# Fitting an antibody to a charged helical face of PTS subunit IIB

A protein surface rich in lysine, arginine and glutamate poses a chemical problem. Water already solvates these groups well, so a binder must replace the hydrogen bonds it displaces while finding enough nonpolar surface to pack against. The site considered here, on subunit IIB of a PTS sugar transporter from Bacillota, mixes such charges with a few hydrophobic side chains on helices and adjoining loops.

Target sequence: MKKIVLLCNQGLSTSVLVKNMREVVERNNLDYLVNAYSVDSAPTTAVDADVILLGPQIRYKQKEIQDLFPEKPVGIIDMAVYGMFDGKKVVIQARELMGV

The binder is an antibody Fv, with a heavy chain (HC) and a light chain (LC).

Starting design: VH: DVQLQESGPSLVKPSQTLSLTCSVTGDSITNGIWSWIRKFPGNRLEYMGYVLPNGNADYNPSLKSRISITRDTSKNQYYLDLNSVTTEDTATYYCANFDLEYWGQGTLVTVSA VL: DIVLTQSPATLSVTPGNSVSLSCRASQSVNNFLHWYQQKSHESPRLLIKYASQLASGIPSRFSGSGSGTDFTLSINSVETEDFGMYFCQQDLELIPTFGGGTKLEIK

Backbone model:
């Protein structure tokens, strides 16, 4: 089970993206768990993450999050991908970062 | 401005390995995701697989035991190997980027004794 | 696997008239449905992204609509360069699938 954690500051838009990501995970029989949380909760909600993905609006937080989790991969979701709610592209980004 | 070009044999015998090269110009392949697609006689398109920047690949389940997609970033090329071909593998083979916006010209590969 | 069924298989049209091509998915693909044109001896050309977004450099006489399982490519006032094959493609799955194609030919 690999844990993909999205950190954001917008609940509704991220909920749609997470739903689409979970659909990709389910249809392709991937053993991944996808959850999204407020970026402010990262010290507790991202502890078990195998990969952390930041919403584009909190790109400025990348160094802070990486410093909290020096051994975890951290990436930023592209604005166009996020705006289209493209769950497949975000799952692929997560896999690339996790090395799987 | 990105250009892709397939190269390799046009004739392969049954049971052999079909090996193709895609040469990419106008951009580096290092951070991209790169695909192989084929079109059979009768205009049926089949997506074969892609290779990630980390070197891992995902393959069409129908091909998984026979297919390998690899890359060489120093040559800005990526490759298709399809093992144990039969006449049913006769098709035009295309390389393309992940979003399928940039395609090579395609190369016809005939599998025949 | 998600099966894409395109209809009609062949569509004959006089230049200047408008046409609609259908793509039906066996399961919902939301808006992750794309359209391609392929003319004889050419590579596929991306026309429409995400069901309805016109790809760069594509004439505005092309448009796409639909979501879920039923999708339409429309060509308003067909021109002679528009004849050829049209394919839909879903990429909700990691390994995409294509429809069987619609041949657009001169009437």
């Amino acid at each position: 089970m690999k844990k993909i954690v999205l950190l954001c500051n917008q609940g509704l838009s991220t909920s749609v993206l997470v739903k689409n990501m979970r659909e990709v995970v389910e249809r392709n029989n991937l053993d991944y768990l996808v959850n999204a949380y407020s970026v402010d909760s990262a010290p507790t909600t991202a502890v078990d993450a195998d990969v952390i993905l930041l919403g584009p609006q909190i790109r400025y937080k990348q160094k802070e999050i990486q410093d909290l989790f020096p051994e975890k991969p951290v990436g930023i979701i592209d604005m166009a991908v996020y705006g289209m709610f493209d769950g497949k592209k975000v799952v692929i980004q997560a896999r690339e970062l996790m090395g799987v | 401005d990105v250009q892709l070009q397939e190269s390799g044999p046009s004739l392969v015998k049954p049971s052999q390995t079909l090996s193709l090269t895609c040469s990419v110009t106008g951009d580096s392949i290092t951070n991209g995701i790169w695909s192989w697609i084929r079109k059979f006689p009768g205009n049926r398109l089949e997506y074969m697989g892609y290779v990630l920047p980390n070197g891992n690949a995902d393959y069409n389940p129908s091909l998984k035991s026979r297919i390998s997609i690899t890359r060489d970033t120093s040559k800005n090329q990526y490759y298709l190997d399809l093992n144990s071909v039969t006449t049913e593998d006769t098709a035009t083979y295309y390389c393309a980027n992940f979003d399928l916006e940039y395609w090579g010209q395609g190369t016809l590969v005939t599998v025949s004794a | 696997d998600i099966v894409l069924t395109q209809s009609p298989a062949t569509l004959s049209v006089t230049p200047g008239n408008s046409v609609s091509l259908s793509c039906r998915a066996s399961q919902s693909v939301n808006n992750f449905l794309h359209w391609y044109q392929q003319k004889s001896h050419e590579s596929p050309r991306l026309l429409i992204k995400y069901a309805s977004q016109l790809a760069s450099g594509i004439p505005s006489r092309f448009s796409g609509s639909g979501s879920g399982t039923d999708f339409t490519l429309s060509i308003n006032s067909v021109e002679t360069e528009d004849f050829g094959m049209y394919f839909c493609q879903q990429d909700l799955e990691l390994i995409p699938t294509f429809g069987g194609g619609t041949k657009l030919e001169i009437k």

All structures and binding effects here are computational predictions, with no experimental measurements behind them. Numbering runs sequentially along each chain rather than following an antibody scheme. Binder residues carry HC or LC, and unprefixed residues belong to the target. Each candidate is built from and compared with the parent sequence, meaning the best design so far.

## The heavy-chain loops along Lys89 to Glu96

The first candidate is HC Leu52→Phe + HC Asp58→Phe. HC Leu52 only grazes Ile92 and Glu96, while HC Asp58 forms a salt bridge with Arg95. When the pair is introduced, predicted binding is greatly weakened, and no reliable bound arrangement emerges. Phenylalanine cannot supply a countercharge for Arg95, and two new rings may crowd the loop, but the edits cannot be judged separately.

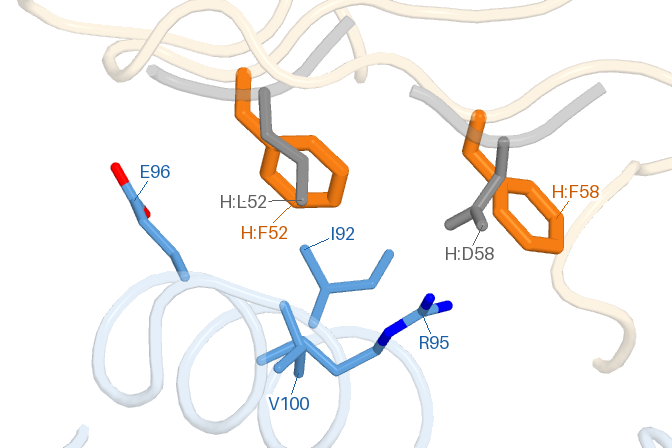
HC Leu52→Phe + HC Asp58→Phe near target Ile92, Arg95 and Glu96, with old side chains in gray, new ones in orange and target residues in blue. Only one of the repeated predictions is pictured each time, with dashes for its possible hydrogen bonds; the description keeps to bonds found in a majority of the models.

Next, the binder is altered by HC Asp58→Phe + LC Gln27→Arg + LC Leu94→Tyr. HC Asp58 pairs with Arg95, and LC Gln27 hydrogen-bonds to Arg27. LC Leu94 packs against Asn28, Lys88 and Ile92 and makes backbone hydrogen bonds to the first two. The modelled grip loosens sharply, leaving no trustworthy complex to inspect. Plausible causes include the missing countercharge, an arginine facing another arginine, and a ring too large for the leucine's space.

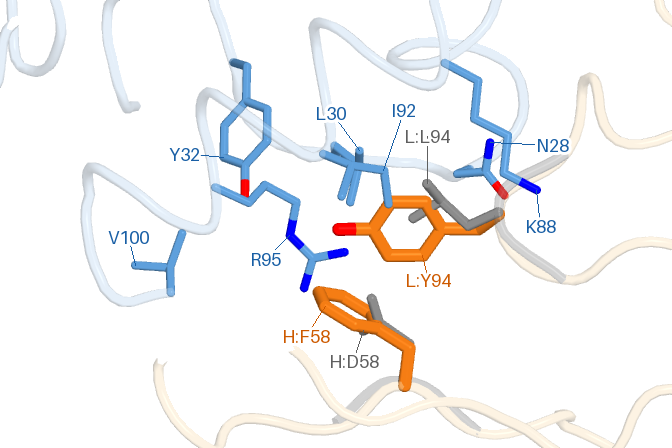
LC Leu94→Tyr and HC Asp58→Phe, laid onto the parent's pose, with target Asn28, Lys88, Ile92 and Arg95.

Another candidate combines HC Phe98→Thr + HC Asp99→Val + LC Tyr50→Asp. HC Phe98 rests on Ile92, and HC Asp99 forms a salt bridge with Lys89. LC Tyr50 lies against Met84 and Asp86, hydrogen-bonding to the latter. The computed effect on target engagement is a large reduction, with no dependable placement of the binder. Together the edits remove two rings and a charge partner and put an acid near Asp86, any of which could be costly.

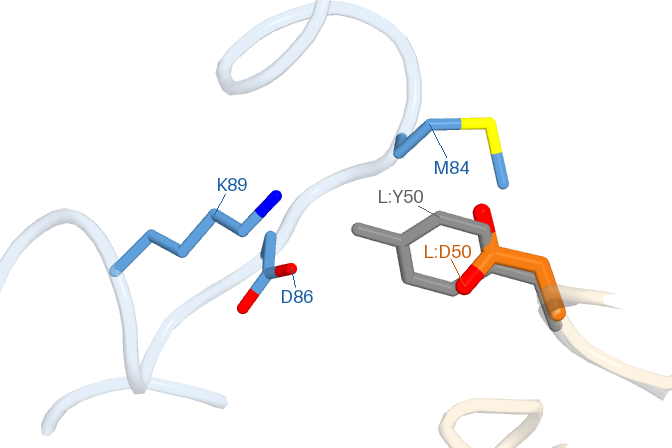
LC Tyr50→Asp, laid onto the parent's pose, with target Met84, Asp86 and Lys89.

In HC Phe98→Met + LC Asn30→Ser, the residues replaced are the ring on Ile92 and an amide that hydrogen-bonds to Glu23. Here the edits raise predicted binding, and this candidate becomes the parent sequence. HC Met98 packs against both Ile92 and Lys89, while LC Ser30 makes no persistent contact. A flexible methionine may follow the helix surface better than a rigid ring, although neither edit is tried alone.

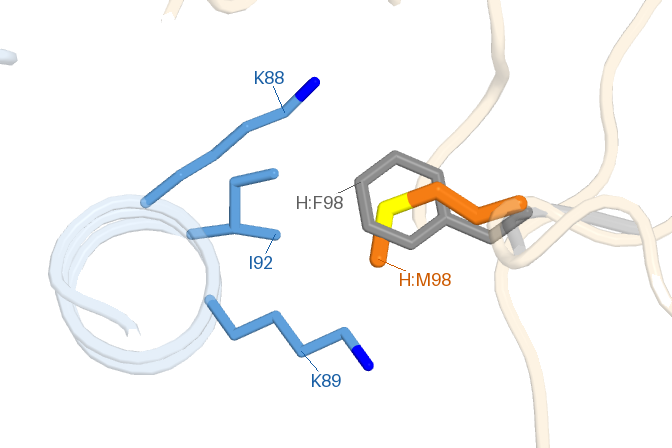
HC Phe98→Met beside target Lys88, Lys89 and Ile92.

## The light-chain loops around Arg27, Asp86 and Lys88

LC Glu93→Leu changes a residue that holds Lys88 through a backbone hydrogen bond. For this variant, we'd expect binding on par with the parent's, so the parent stays. LC Leu93 keeps that bond and packs against Arg27, and LC Leu94 picks up Leu30. The acid seems dispensable, but the added contacts bring no clear benefit.

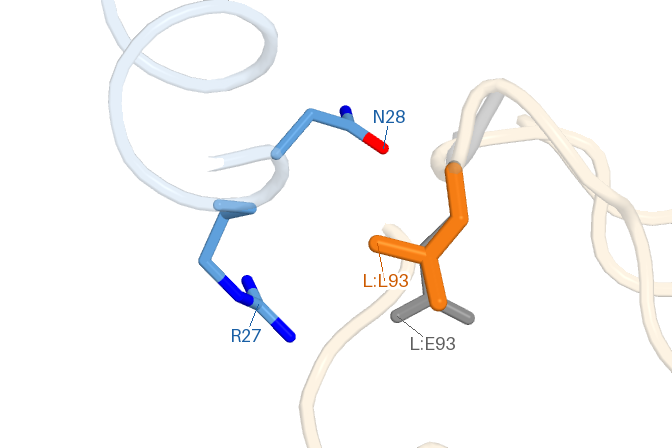
LC Glu93→Leu beside target Arg27 and Asn28.

The next pair is LC Tyr50→Arg + LC Pro96→Leu. In the current parent, LC Tyr50 packs on Met84 and Asp86 and hydrogen-bonds to Asp86 and Lys89, whereas LC Pro96 just brushes Lys88. With these edits, predicted binding is much weaker and no convincing complex forms. Arginine might suit Asp86, but it sacrifices the ring and brings positive charge near Lys89. Removing the proline may also change the shape of its loop.

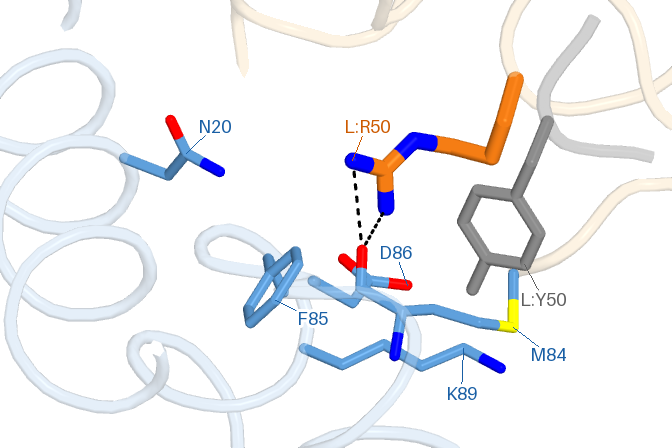
LC Tyr50→Arg among target Met84, Asp86 and Lys89.

LC Glu93→Ala returns to the residue whose backbone bonds to Lys88. The computed grip on the target loosens. LC Ala93 retains the bond, so the contacts do not explain the decline. Since glutamate and leucine perform alike, this position may benefit from a side chain larger than a methyl group, charged or not.

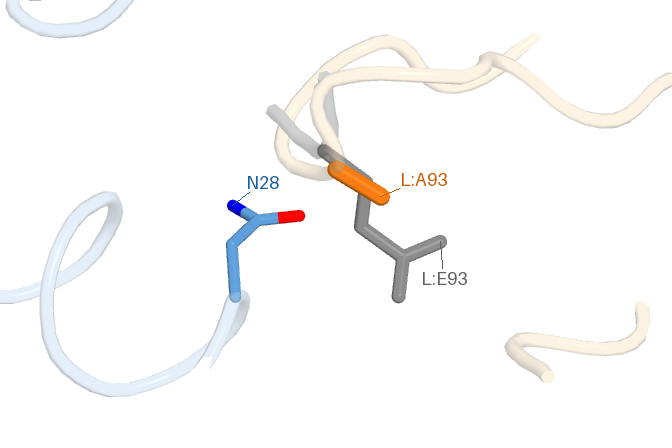
LC Glu93→Ala beside target Asn28.

Now consider HC Tyr50→Gln + LC Ser28→Tyr + LC Leu94→Asp. HC Tyr50 sits at the fringe of Ile92 and Arg95, and LC Ser28 makes a backbone hydrogen bond to Arg27. LC Leu94 packs on Asn28 and Ile92, with a backbone bond to Lys88. Predicted engagement falls far below the parent's, and the binder finds no credible position. Placing a carboxylate against hydrophobic Ile92 is a likely cost, though the other edits may contribute.

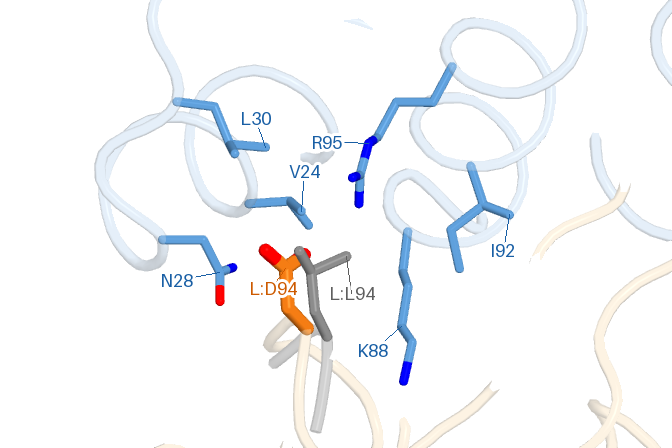
LC Leu94→Asp, laid onto the parent's pose, with target Asn28, Leu30, Lys88 and Ile92.

LC Asp91→Gln replaces an acid that packs against Lys88 and forms a salt bridge with it, while also lying close to the like charge of Asp86. Here the edit keeps modelled binding steady and is not carried forward. LC Gln91 hydrogen-bonds to Lys88. Giving up an attraction and relieving a repulsion may roughly cancel, a reminder that a salt bridge's value depends on its neighbors.

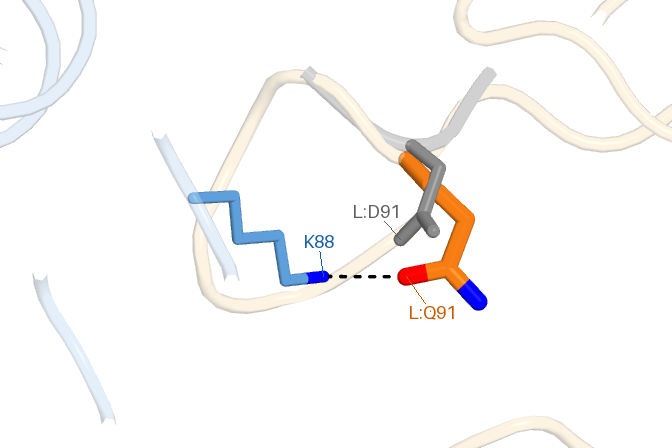
LC Asp91→Gln beside target Lys88.

## The Glu96 and Asn28 sides of the interface

HC Pro53→Arg alters a residue that simply packs against Glu96. We'd expect this variant to bind much more strongly, and it becomes the parent sequence. HC Arg53 keeps the packing and adds both a salt bridge and a backbone hydrogen bond to Glu96, while HC Ile33 also comes to rest on that glutamate. Arginine offers two things proline lacks, a positive charge and a backbone NH, and both may contribute.

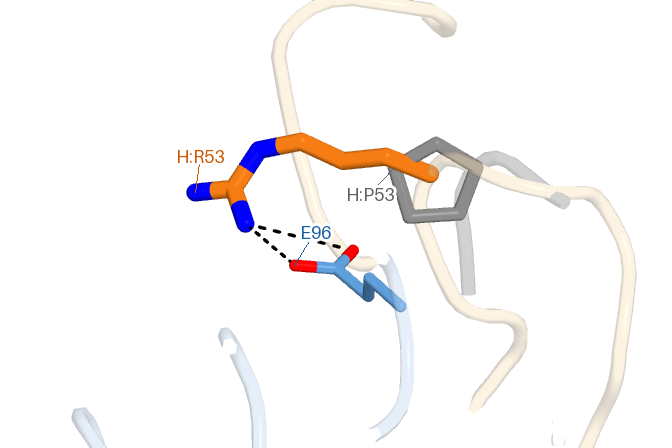
HC Pro53→Arg beside target Glu96.

LC Leu94→Asn swaps in a polar residue of similar size. In this parent, the leucine packs against Asn28, Leu30 and Ile92 and makes backbone bonds to Asn28 and Lys88. When the edit is introduced, predicted binding weakens. LC Asn94 holds only Asn28. Elsewhere, LC Phe32 and LC Leu92 gain Val24 and LC Asp91 adds a backbone bond to Lys88, but contacts with Arg27, Asp86 and Glu96 are lost. The patch formed by Leu30 and Ile92 probably needs a nonpolar partner.

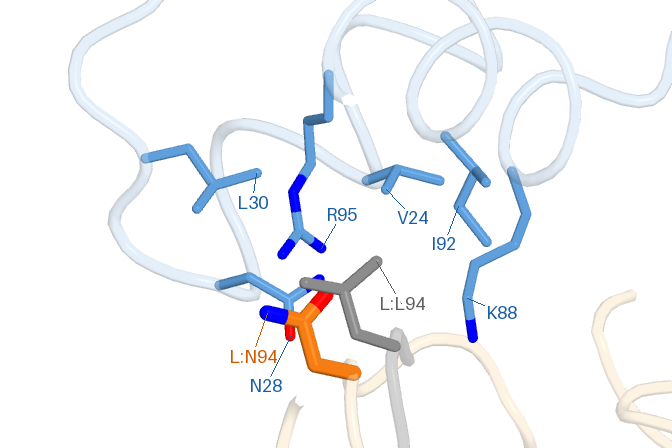
LC Leu94→Asn among target Asn28, Leu30, Lys88 and Ile92.

The binder is next altered by HC Arg53→Ser + HC Asp58→Ser + LC Glu93→Asp. The heavy-chain residues form salt bridges with Glu96 and Arg95, respectively, and LC Glu93 has its backbone bond to Lys88. The modelled grip becomes far looser. HC Ser53 still hydrogen-bonds to Glu96, but HC Ser58 scarcely reaches Arg95. LC Asp93 gains a salt bridge with Arg27, while LC Gln27 loses its bond to that arginine and LC Asp91 loses its bridge to Lys88. The new ion pair apparently cannot offset these losses, though no single edit can be blamed.

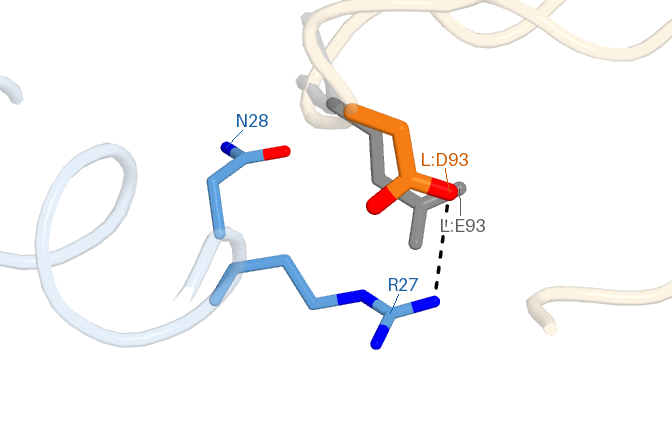
LC Glu93→Asp beside target Arg27 and Asn28.

HC Asn54→Lys replaces an amide that hydrogen-bonds to the backbone of Glu96. Computed engagement is reduced relative to the parent. HC Lys54 makes only glancing contact with Glu96, and HC Asn56 loses its bond to the Gly99 backbone. A short amide seems to fit this spot better than a long cation, despite the nearby acid.

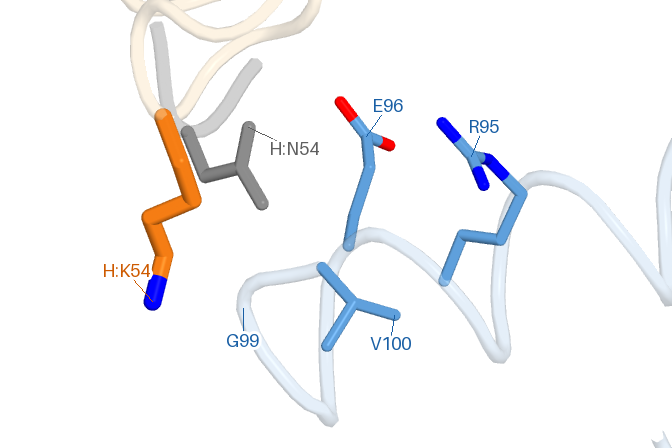
HC Asn54→Lys near target Arg95, Glu96, Gly99 and Val100.

## The loops at Asp86 and Gly99

The following candidate is HC Leu52→Ala + LC Phe32→Tyr + LC Glu93→Leu. HC Leu52 now packs on Glu96, LC Phe32 lies against Asn20 and Asp86, and LC Glu93 bonds to Lys88 through its backbone. Here the edits raise predicted binding, giving a new parent sequence.

HC Ala52 still packs on Glu96, LC Tyr32 lightly touches Val24 and the Asp86 to Lys88 stretch, and LC Leu93 keeps the backbone bond while packing on Arg27. New hydrogen bonds link HC Asn54 to the Val100 backbone, LC Ser30 to Glu23, and the LC Asp91 backbone to Lys88. Some packing on Met84, Asp86 and Glu96 disappears. The gain may come from a small resettling of the whole interface. LC Glu93→Leu alone made little difference in an earlier parent, and credit cannot be assigned within this trio.

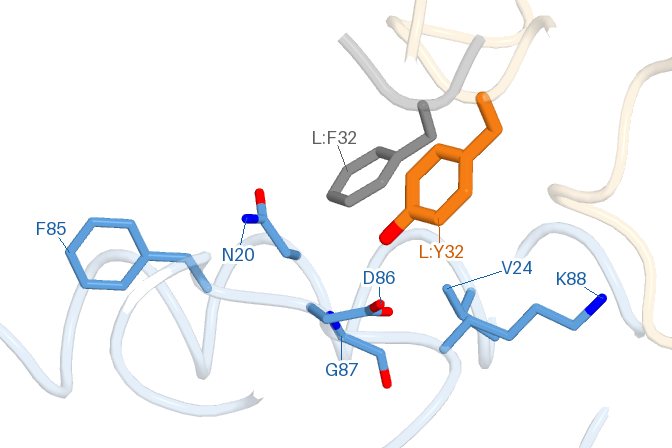
LC Phe32→Tyr among target Asn20, Val24, Asp86, Gly87 and Lys88.

In HC Tyr50→Trp + HC Asn56→Arg, the tyrosine has no lasting target contact, while the asparagine bonds to the Gly99 backbone and packs on Val100. We'd expect binding comparable to the parent's, and the parent is retained. HC Trp50 also stays out of steady contact. HC Arg56 preserves the asparagine's interactions and adds packing on Gly99, but HC Asn54 loses its bond to Val100, so the exchange may be about even.

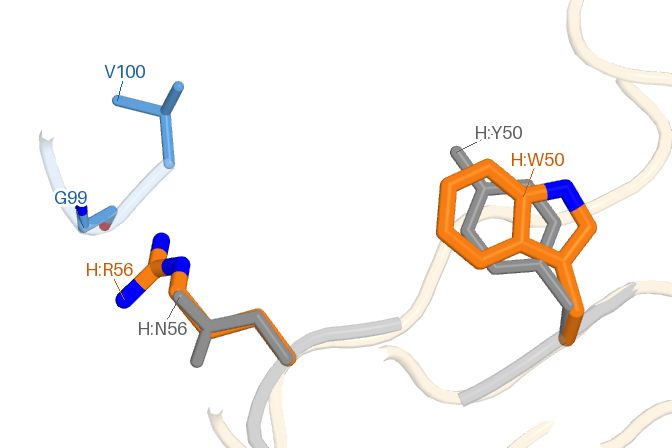
HC Asn56→Arg + HC Tyr50→Trp with target Gly99 and Val100.

## What this target wants from a binder

The best design carries HC Leu52→Ala + HC Pro53→Arg + HC Phe98→Met + LC Asn30→Ser + LC Phe32→Tyr + LC Glu93→Leu. It is predicted to bind far better than the starting design, with a confidently modelled interface.

Final design: VH: DVQLQESGPSLVKPSQTLSLTCSVTGDSITNGIWSWIRKFPGNRLEYMGYVARNGNADYNPSLKSRISITRDTSKNQYYLDLNSVTTEDTATYYCANMDLEYWGQGTLVTVSA VL: DIVLTQSPATLSVTPGNSVSLSCRASQSVSNYLHWYQQKSHESPRLLIKYASQLASGIPSRFSGSGSGTDFTLSINSVETEDFGMYFCQQDLLLIPTFGGGTKLEIK

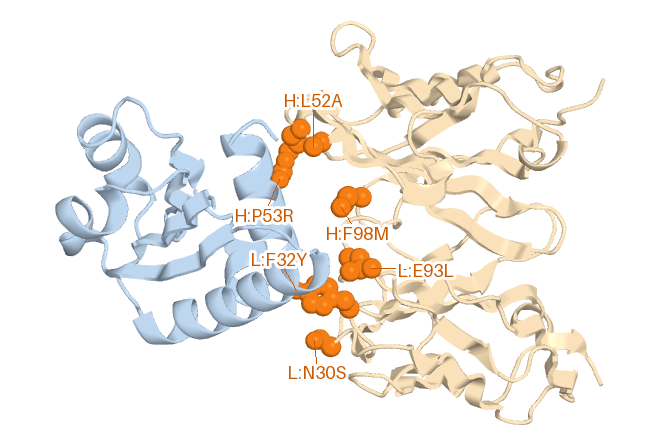
The whole final complex, with the target in pale blue, the binder in pale orange and side chains that differ from the start as orange spheres.

The predictions favor matched charges along the helix running from Lys89 to Glu96. The clearest single gain is arginine at HC 53, facing Glu96. Aspartates at HC 58 and HC 99 pair with Arg95 and Lys89, although the evidence for keeping them comes from combined edits. Asparagine at HC 54 suits the exposed backbone at Glu96 and Val100, and HC 56 appears to accept asparagine or arginine.

On the light chain, the predictions favor leucine at LC 94 against Ile92, and tyrosine at LC 50 against Met84 and Asp86, the latter again judged only from combinations. Backbone hydrogen bonds from LC 91 through LC 94 hold Lys88 and Asn28, while LC Gln27 and LC Ser28 hold Arg27. LC 93 takes glutamate or leucine, and LC 91 takes aspartate or glutamine. Methionine at HC 98, alanine at HC 52, serine at LC 30 and tyrosine at LC 32 belong to favorable combinations, with their individual value unresolved.

The predictions argue against a polar residue at LC 94, alanine at LC 93, lysine at HC 54, and combinations that strip the heavy chain of its salt bridges or LC 50 of its ring. They favor adding a charge where it can pair directly with the target while leaving the surrounding hydrogen bonds and packing intact.